Side-chain recognition between a nanobody and the NfuA 4Fe-4S-binding domain

The target, the 4Fe-4S-binding domain of the Fe-S cluster biogenesis protein NfuA from Actinomycetes: MTIDQAQLEQLKQTLQADDYRLDVDVQGDSADVAIVAGPDACEECLVPKPLMQSMLAPVLGVQPDSIRLTYPTDKA

The starting nanobody: QVKLEESGGGLVQAGGSLRLSCAASGSTSDILIRGWFRQAPGKEREFVADINLDYDYTYYADSVKGRFTIYRDNYKNTVYLQMNSLKPEDTAVYYCNAVIPSSFTIYWGQGTQVTVSS

In silico complex, binder last:
């Protein structure tokens, strides 16, 4: 329900340090989340999606399985 | 560094129960996520369950929802996986993991075998 803005900003900064951008769109009790790799990012270095969903879910105020998570490697 | 040691695996008949334990030692204060994956022969490692330690938030794979329960003991620095209503398809090596959020580092245990006989 309520986004934890401080924790969300902290996650964005952690990803930015490795040249990822976190794009978030919360829609009621679900969310669309994309992680976009910059030119210096390791596209295959992200943790498995369920672990990322578990880190994001309480920060976004949604359930983990309600997060539609897109990784840079999804088109392979 | 973080060291993870699984225990509690074994052979059990279908419909039975087991409880897996994952004890953590070393530099454990920064761990955010503790969880379990499993790998059956000839298959890729798959997610089972995890817990977000800051929020006490749990997440389960659809195949185990309602049958498996993950929980922690803060004093023992241990995470448990209670597995009920076991099926032969649950047969796998179960690996516990721990995630450090500041670096996305994942530590893995050595694995414990769970075998469910039909």
């Amino acid at each position: 329900m309520t986004i934890d803005q401080a924790q969300l900003e902290q996650l964005k900064q952690t990803l930015q340090a490795d040249d990822y951008r976190l794009d978030v769109d919360v829609q009621g009790d679900s969310a669309d989340v994309a992680i976009v790799a910059g030119p210096d990012a390791c596209e295959e270095c992200l943790v498995p999606k369920p672990l990322m969903q578990s880190m994001l879910a309480p920060v976004l105020g949604v359930q983990p399985d309600s997060i539609r998570l897109t990784y840079p490697t999804d088109k392979a | 560094q973080v060291k993870l040691e699984e225990s509690g695996g074994g052979l059990v008949q279908a419909g039975g129960s087991l409880r897996l334990s994952c004890a953590a030692s070393g530099s454990t204060s920064d761990i955010l996520i503790r969880g379990w994956f499993r790998q059956a022969p000839g298959k890729e490692r798959e997610f089972v369950a995890d817990i977000n330690l800051d929020y006490d938030y749990t997440y389960y794979a659809d195949s185990v929802k309602g049958r498996f329960t993950i929980y922690r003991d803060n004093y023992k620095n241990t995470v448990y996986l209670q597995m009920n209503s076991l099926k032969p398809e649950d047969t796998a090596v179960y690996y516990c993991n721990a995630v450090i959020p500041s670096s996305f580092t994942i530590y893995w245990g050595q694995g414990t075998q769970v075998t469910v006989s039909s």

The site was largely helical, with residues numbered sequentially along each chain. Target Val47, Pro48, Leu51, Met52, Met55, Thr14 and Leu15 formed a mostly nonpolar surface that met the binder's CDR1, CDR3 and framework. Binder CDR2 lay along target Ser54, Pro58 and Pro64. All structures were computer models, and every effect on binding was predicted from them rather than measured. Each variant was compared with the template, the best design up to that point.

The variant I33W/S102L was predicted to bind far more weakly. Binder Ile33 in CDR1 had rested against target Ser54 and Met55, while Ser102 in CDR3 only grazed Thr14. The variant could not be placed reliably on the target. An indole may be too bulky for position 33, although the second swap could have contributed.

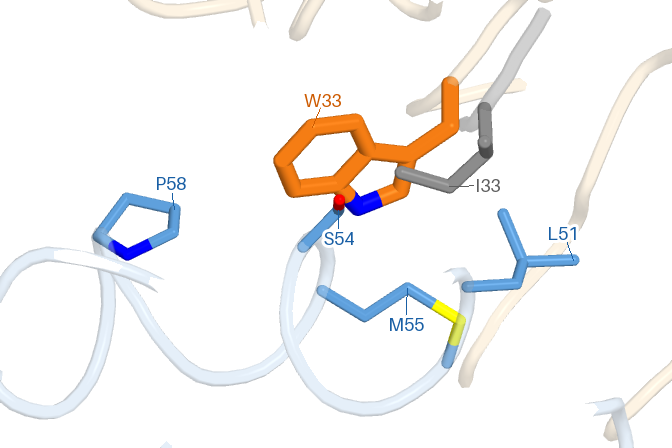
The I33W swap beside target Leu51, Ser54, Met55 and Pro58, with the old side chain gray, the new one orange and target residues blue. Only one of the repeated predictions is pictured each time, with dashes for its possible hydrogen bonds; the text counts only contacts that most of the models share.

With I33Y/Y57E, predicted binding was also much weaker, and no dependable complex emerged. Position 33 again received an aromatic ring, while CDR2 traded the ring of Tyr57, which had covered target Pro58, for a carboxylate. Crowding or a charge against a nonpolar surface could each explain the loss.

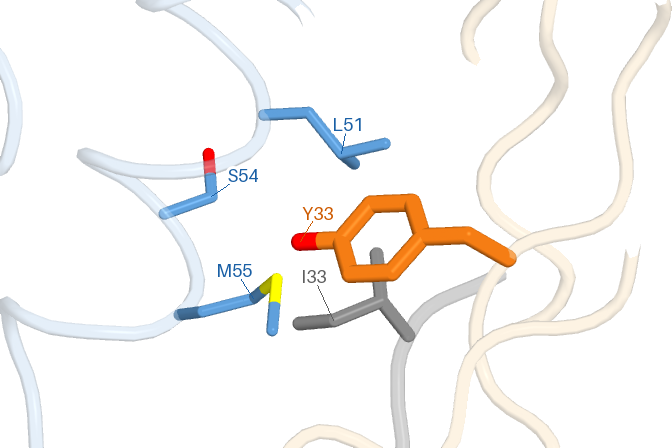
The I33Y swap with target Leu51, Ser54 and Met55.

The single swap Y59N was predicted to be neutral. Binder Tyr59 had spanned target Pro50, Gln53, Pro64 and Asp65 and hydrogen-bonded to Gln53. Asparagine retained Pro64 and formed a hydrogen bond to Ser54, which perhaps offset the lost surface. The template stayed as it was.

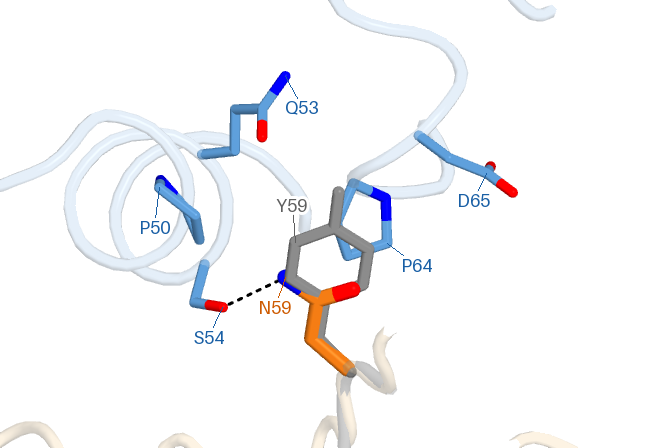
The Y59N swap among target Pro50, Gln53, Ser54, Pro64 and Asp65.

D50K/F104E made the modelled interaction much weaker and left the binding geometry uncertain. Binder Asp50 had touched target Leu51 and accepted a hydrogen bond from Ser54, a role lysine cannot fill. Phe104 in CDR3 had nestled among target Thr14, Leu15, Val47, Met52 and Met55, where a glutamate would be costly to strip of water. Either swap might have been enough.

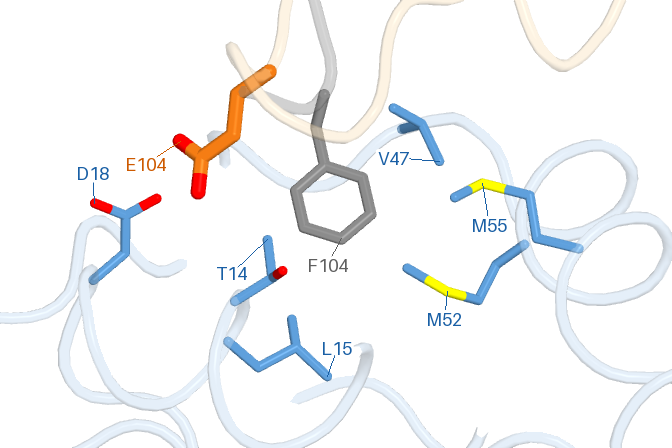
The F104E swap laid onto the template's pose, near target Leu15, Val47, Met52 and Met55.

For Y55F/F104L, predicted binding was essentially unchanged. Binder Phe55 stayed against target Pro58 but lacked the tyrosine's hydrogen bond to Asp4 and its contact with Val59. Leu104 reached the same target residues as phenylalanine except Val47, and binder Asn97 gained contact with Leu51. Neither the hydroxyl at 55 nor aromaticity at 104 appeared essential, but the pair was not retained.

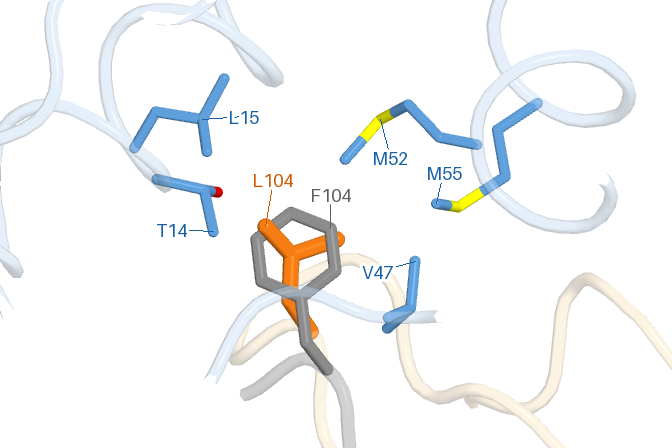
The F104L swap among target Thr14, Leu15, Val47, Met52 and Met55.

I106V left the modelled interaction about as strong as before. Isoleucine at this CDR3 position had leaned on target Val47, and valine did the same while also meeting Leu51. One branched hydrocarbon evidently served as well as the other.

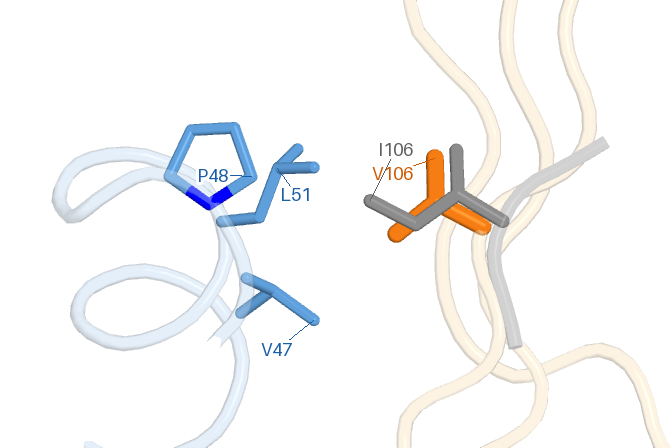
The I106V swap with target Val47, Pro48 and Leu51.

V99T was likewise predicted to be neutral. Binder Val99 in CDR3 had touched target Leu51, whereas the similarly shaped threonine touched Met55. Binder Ile106 picked up Leu51 as Asp50 lost it, so contacts seem merely to have been redistributed.

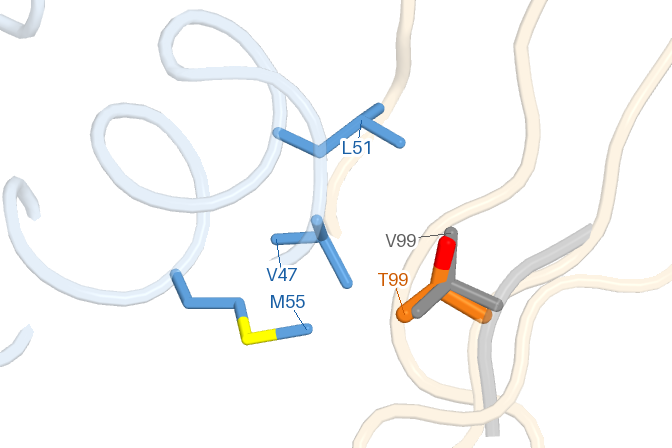
The V99T swap with target Val47, Leu51 and Met55.

Y55S/Y59D was predicted to be strongly deleterious, and the model found no convincing arrangement of the two proteins. The pair removed the binder rings that had lain over target Pro58 and Val59 and between Pro50 and Pro64. Since asparagine had been tolerated at 59, small size there was an unlikely cause by itself. A negative charge near target Asp65, or the missing ring at 55, was more plausible.

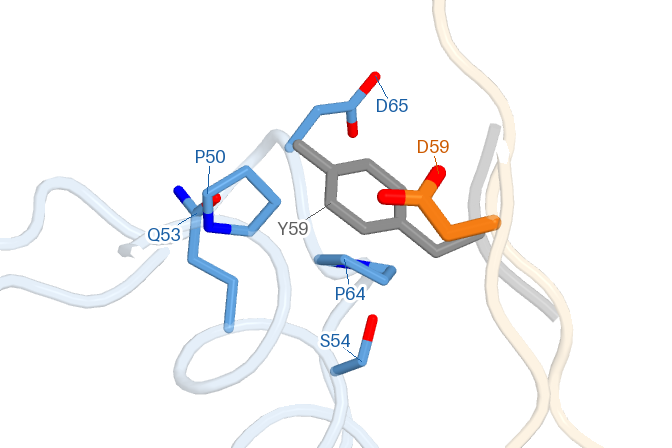
The Y59D swap among target Pro50, Gln53, Ser54, Pro64 and Asp65.

I33L was predicted to bind more tightly. Binder Leu33 preserved the contacts with target Ser54 and Met55 and extended to Leu51, while binder Asp50 and Val99 lost touch with that residue. Leucine has the volume of isoleucine but branches farther from the backbone, which probably fitted this surface better. The variant became the template.

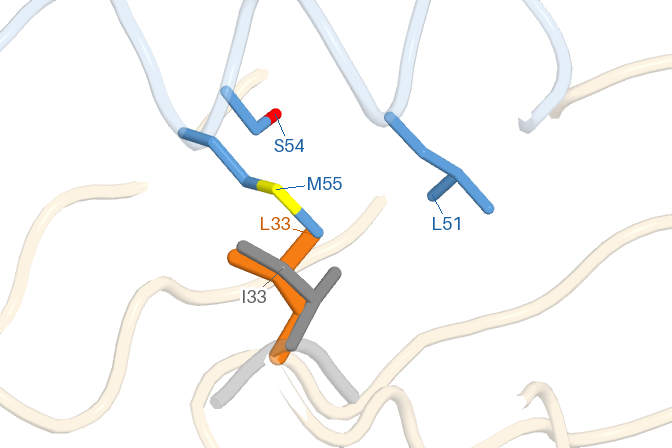
The I33L swap with target Leu51, Ser54 and Met55.

On this template, F104W/I106F weakened the modelled interaction. Binder Phe104 now reached target Leu11 as well as its earlier partners, and tryptophan kept all of these except Val47. Phe106 met Val47 just as isoleucine had. The larger rings thus found no new partners and may have fitted less comfortably, though their effects could not be separated.

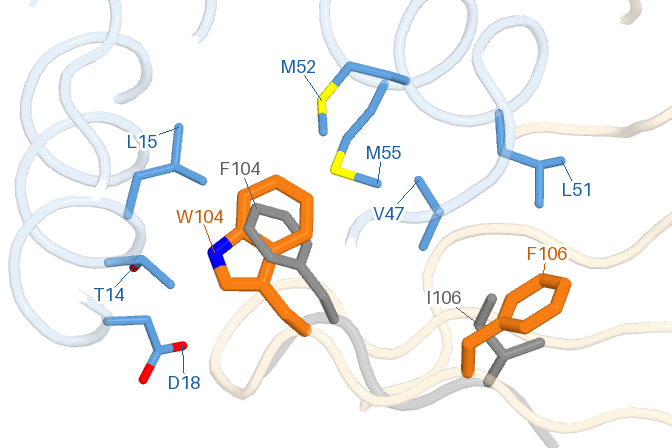
The F104W/I106F swaps near target Thr14, Leu15, Val47, Leu51, Met52 and Met55.

Predicted binding hardly moved with D30N/I106Q. Binder position 30 in CDR1 had no persistent contact in either form. Gln106 still lay against target Val47, and binder Phe47 and Asp50 gained contact with Leu51. Tolerance of an amide suggested that position 106 is partly exposed to water.

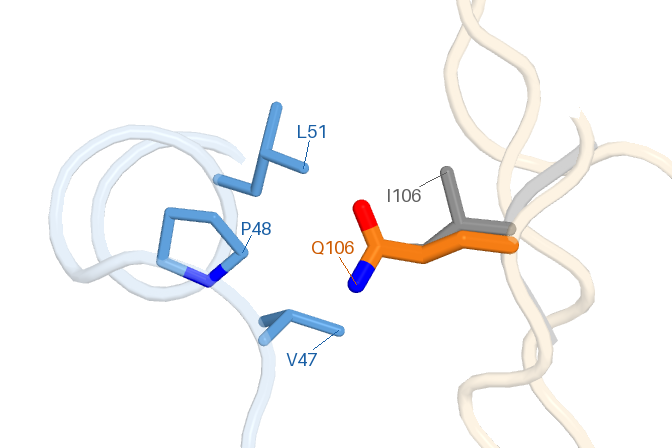
The I106Q swap with target Val47, Pro48 and Leu51.

T28V had no appreciable effect on predicted binding. Neither threonine nor valine at this CDR1 position engaged the target consistently, so replacing a hydroxyl with a methyl group offered the interface nothing.

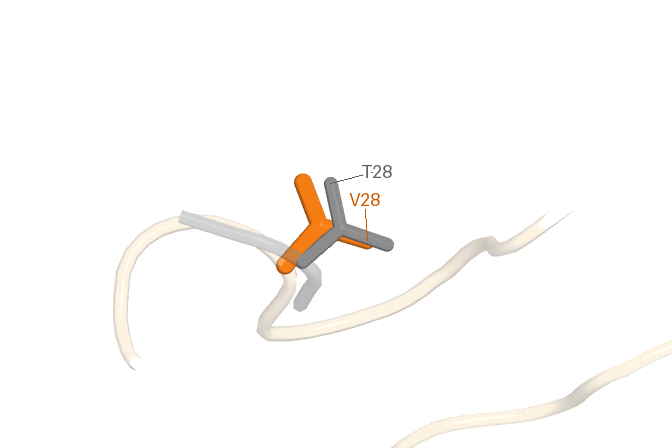
The T28V swap, with no target residue close enough to be drawn.

D30N alone was predicted to be neutral too. The side chain remained clear of the target, and a new hydrogen bond from binder Tyr59 to target Asp65 brought no evident benefit. The template still differed from the start only by I33L.

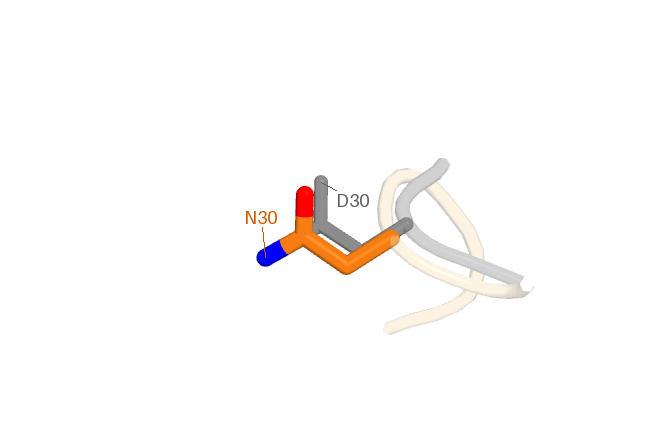
The D30N swap, with no target residue near enough to show.

The modelled interaction became far weaker with L33F/Y57Q, for which no trustworthy pose was obtained. Binder Leu33 had fitted against target Leu51, Ser54 and Met55, and in this template Tyr57 touched Pro64 and hydrogen-bonded to Gln63. Every aromatic residue at 33 had now accompanied a large predicted loss, suggesting limited room, although each came with another swap.

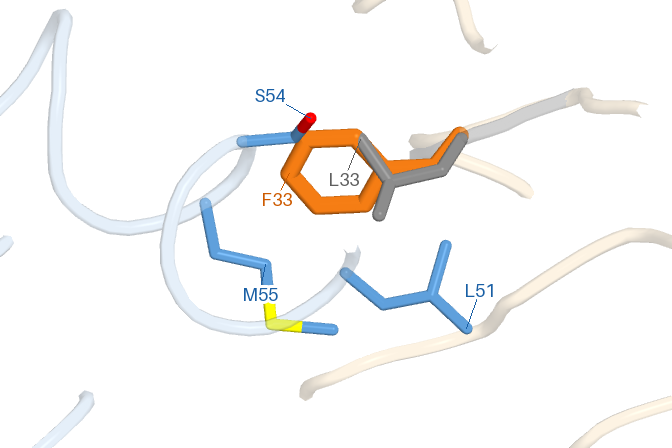
The L33F swap laid onto the template's pose, with target Leu51, Ser54 and Met55.

Y57L/I106M gave stronger predicted binding. Binder Leu57 gave up the hydrogen bond to target Gln63 but lay against both Pro58 and Pro64. The flexible Met106 reached Pro48 in addition to Val47, and binder Phe47 and Asp50 gained contact with Leu51. Proline rings offer hydrocarbon surface, so either swap could have helped by covering one. Both entered the template.

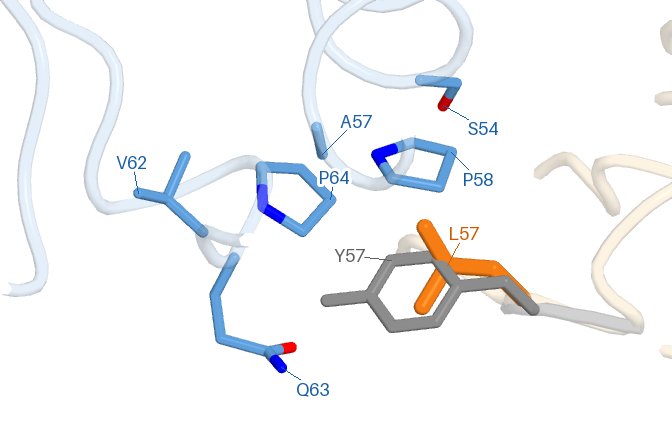
The Y57L swap near target Ala57, Pro58, Gln63 and Pro64.

D54G/I100L was predicted to be beneficial. Neither binder position, 54 in CDR2 or 100 in CDR3, made lasting contact with the target before or after. Elsewhere, binder Ser103 gained a hydrogen bond to target Asp18, while Leu32 and Val99 lost Met55 and Phe104 lost Val47. The loops may have settled differently, but the contacts did not clearly explain the gain. The pair was carried forward.

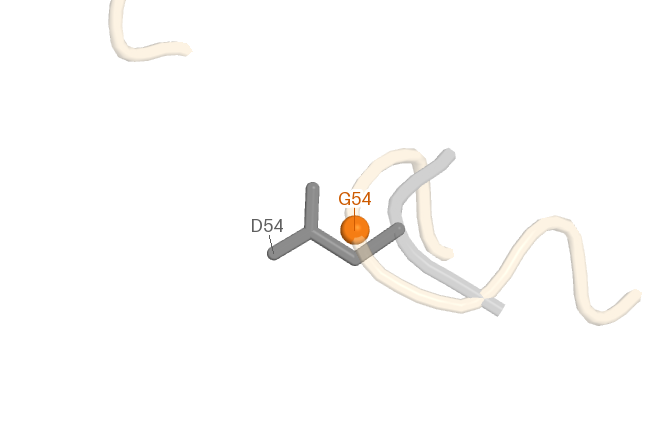
The D54G swap, with no target residue within drawing range.

L57Y/P101G was predicted to bind about as well as the template. Binder Leu57 had by now touched only target Pro58, and the restored tyrosine added Ala57, Pro64 and a hydrogen bond to Gln63. Position 101 in CDR3 merely brushed Thr14 as either residue. Binder Leu32 and Val99 regained Met55, but the Ser103 bond to Asp18 disappeared. Gains and losses may have cancelled, and the template was kept.

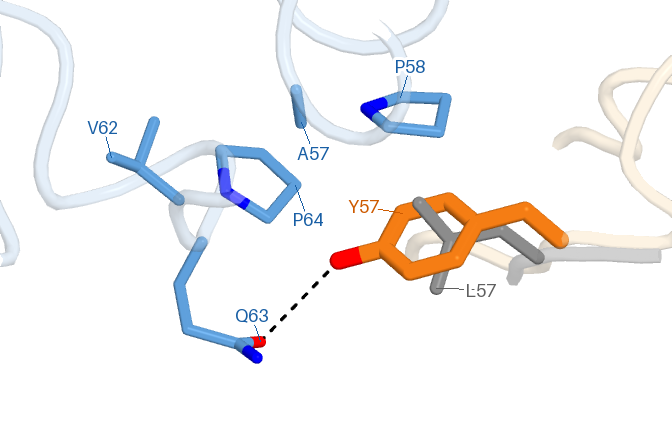
The L57Y swap near target Ala57, Pro58, Gln63 and Pro64.

With Y59F/S103Y, predicted binding was weaker. Binder Phe59 kept the tyrosine's contacts with target Pro50, Pro64 and Asp65 and added Gln53. Tyr103 lay against target Asp18 without the hydrogen bond that serine had made. That lost bond is a possible cause, although the preceding variant had shed it without net penalty, and the missing hydroxyl at 59 may also have mattered.

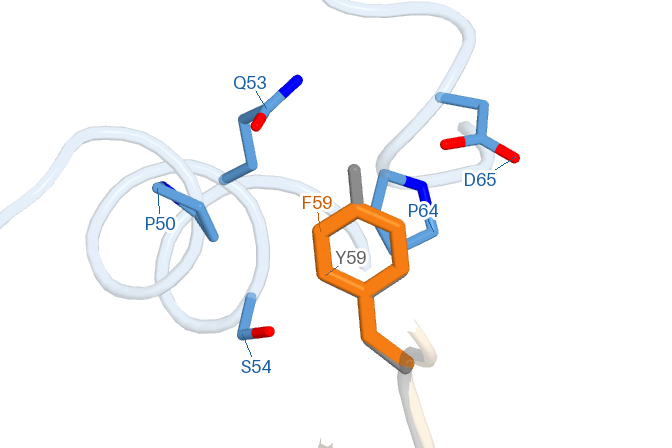
The Y59F swap among target Pro50, Gln53, Ser54, Pro64 and Asp65.

Y55I/Y59L was predicted to bind much more weakly. Binder Ile55 kept target Pro58 but lost Val59 and the bond to Asp4, while Leu59 kept Pro50 and Pro64 but lost Asp65. Binder Leu57 also left Pro58 and the Ser103 bond to Asp18 broke, and renewed contacts with target Met55 and Val47 did not compensate. Phenylalanine at 55 had lost the same partners harmlessly, so a flat ring may matter there, or position 59 may need a polar group.

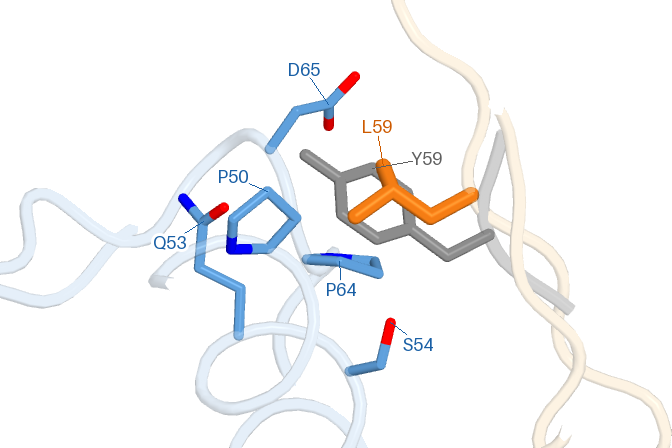
The Y59L swap among target Pro50, Gln53, Ser54, Pro64 and Asp65.

The best design overall carried I33L/D54G/Y57L/I100L/I106M. It was predicted to bind far more tightly than the starting nanobody, and its interface was modelled with confidence.

Its sequence: QVKLEESGGGLVQAGGSLRLSCAASGSTSDILLRGWFRQAPGKEREFVADINLGYDLTYYADSVKGRFTIYRDNYKNTVYLQMNSLKPEDTAVYYCNAVLPSSFTMYWGQGTQVTVSS

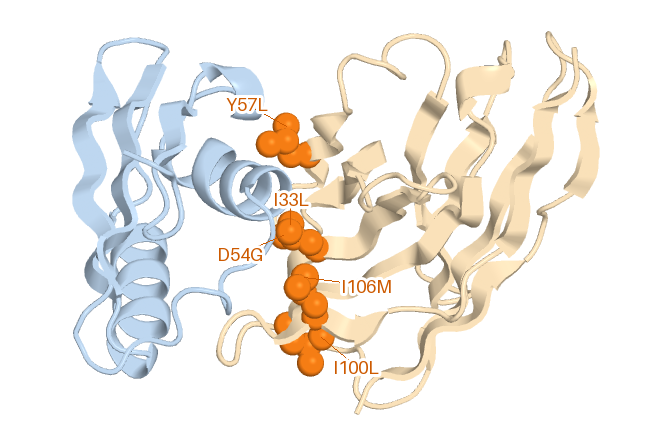
The final complex, with the target pale blue, the binder pale orange and the side chains that differ from the start as orange spheres.

For this target, the predictions favor moderately sized nonpolar side chains over the patch around Leu51 and Met55. Leucine at binder position 33 was the only gain traced to a single swap. Position 104 suited phenylalanine or leucine against target Leu15, Met52 and Met55. Position 106 was more permissive, with methionine covering Val47 and Pro48 in the best design. Binder Phe37 and Phe47, never varied, covered target Pro48, Pro50 and Leu51.

Along CDR2, the predictions favor an aromatic ring at 55 and leucine or tyrosine at 57, both over target Pro58, and an uncharged hydrogen-bonding residue, tyrosine or asparagine, at 59. The best design also held hydrogen bonds from binder Asp50 and Asn52 to target Ser54 and from Ser103 to Asp18, and a salt bridge from Lys65 to Asp65, none tested in isolation. Its Gly54 and Leu100 helped as a pair without steady contact of their own.

The models argue against aromatic residues at binder position 33, enlarging 104 and 106 together, acidic side chains at 57, 59 or 104, lysine at 50, and removing both rings at 55 and 59. Each of these cautions rests on paired swaps, so the share of any one residue remains uncertain.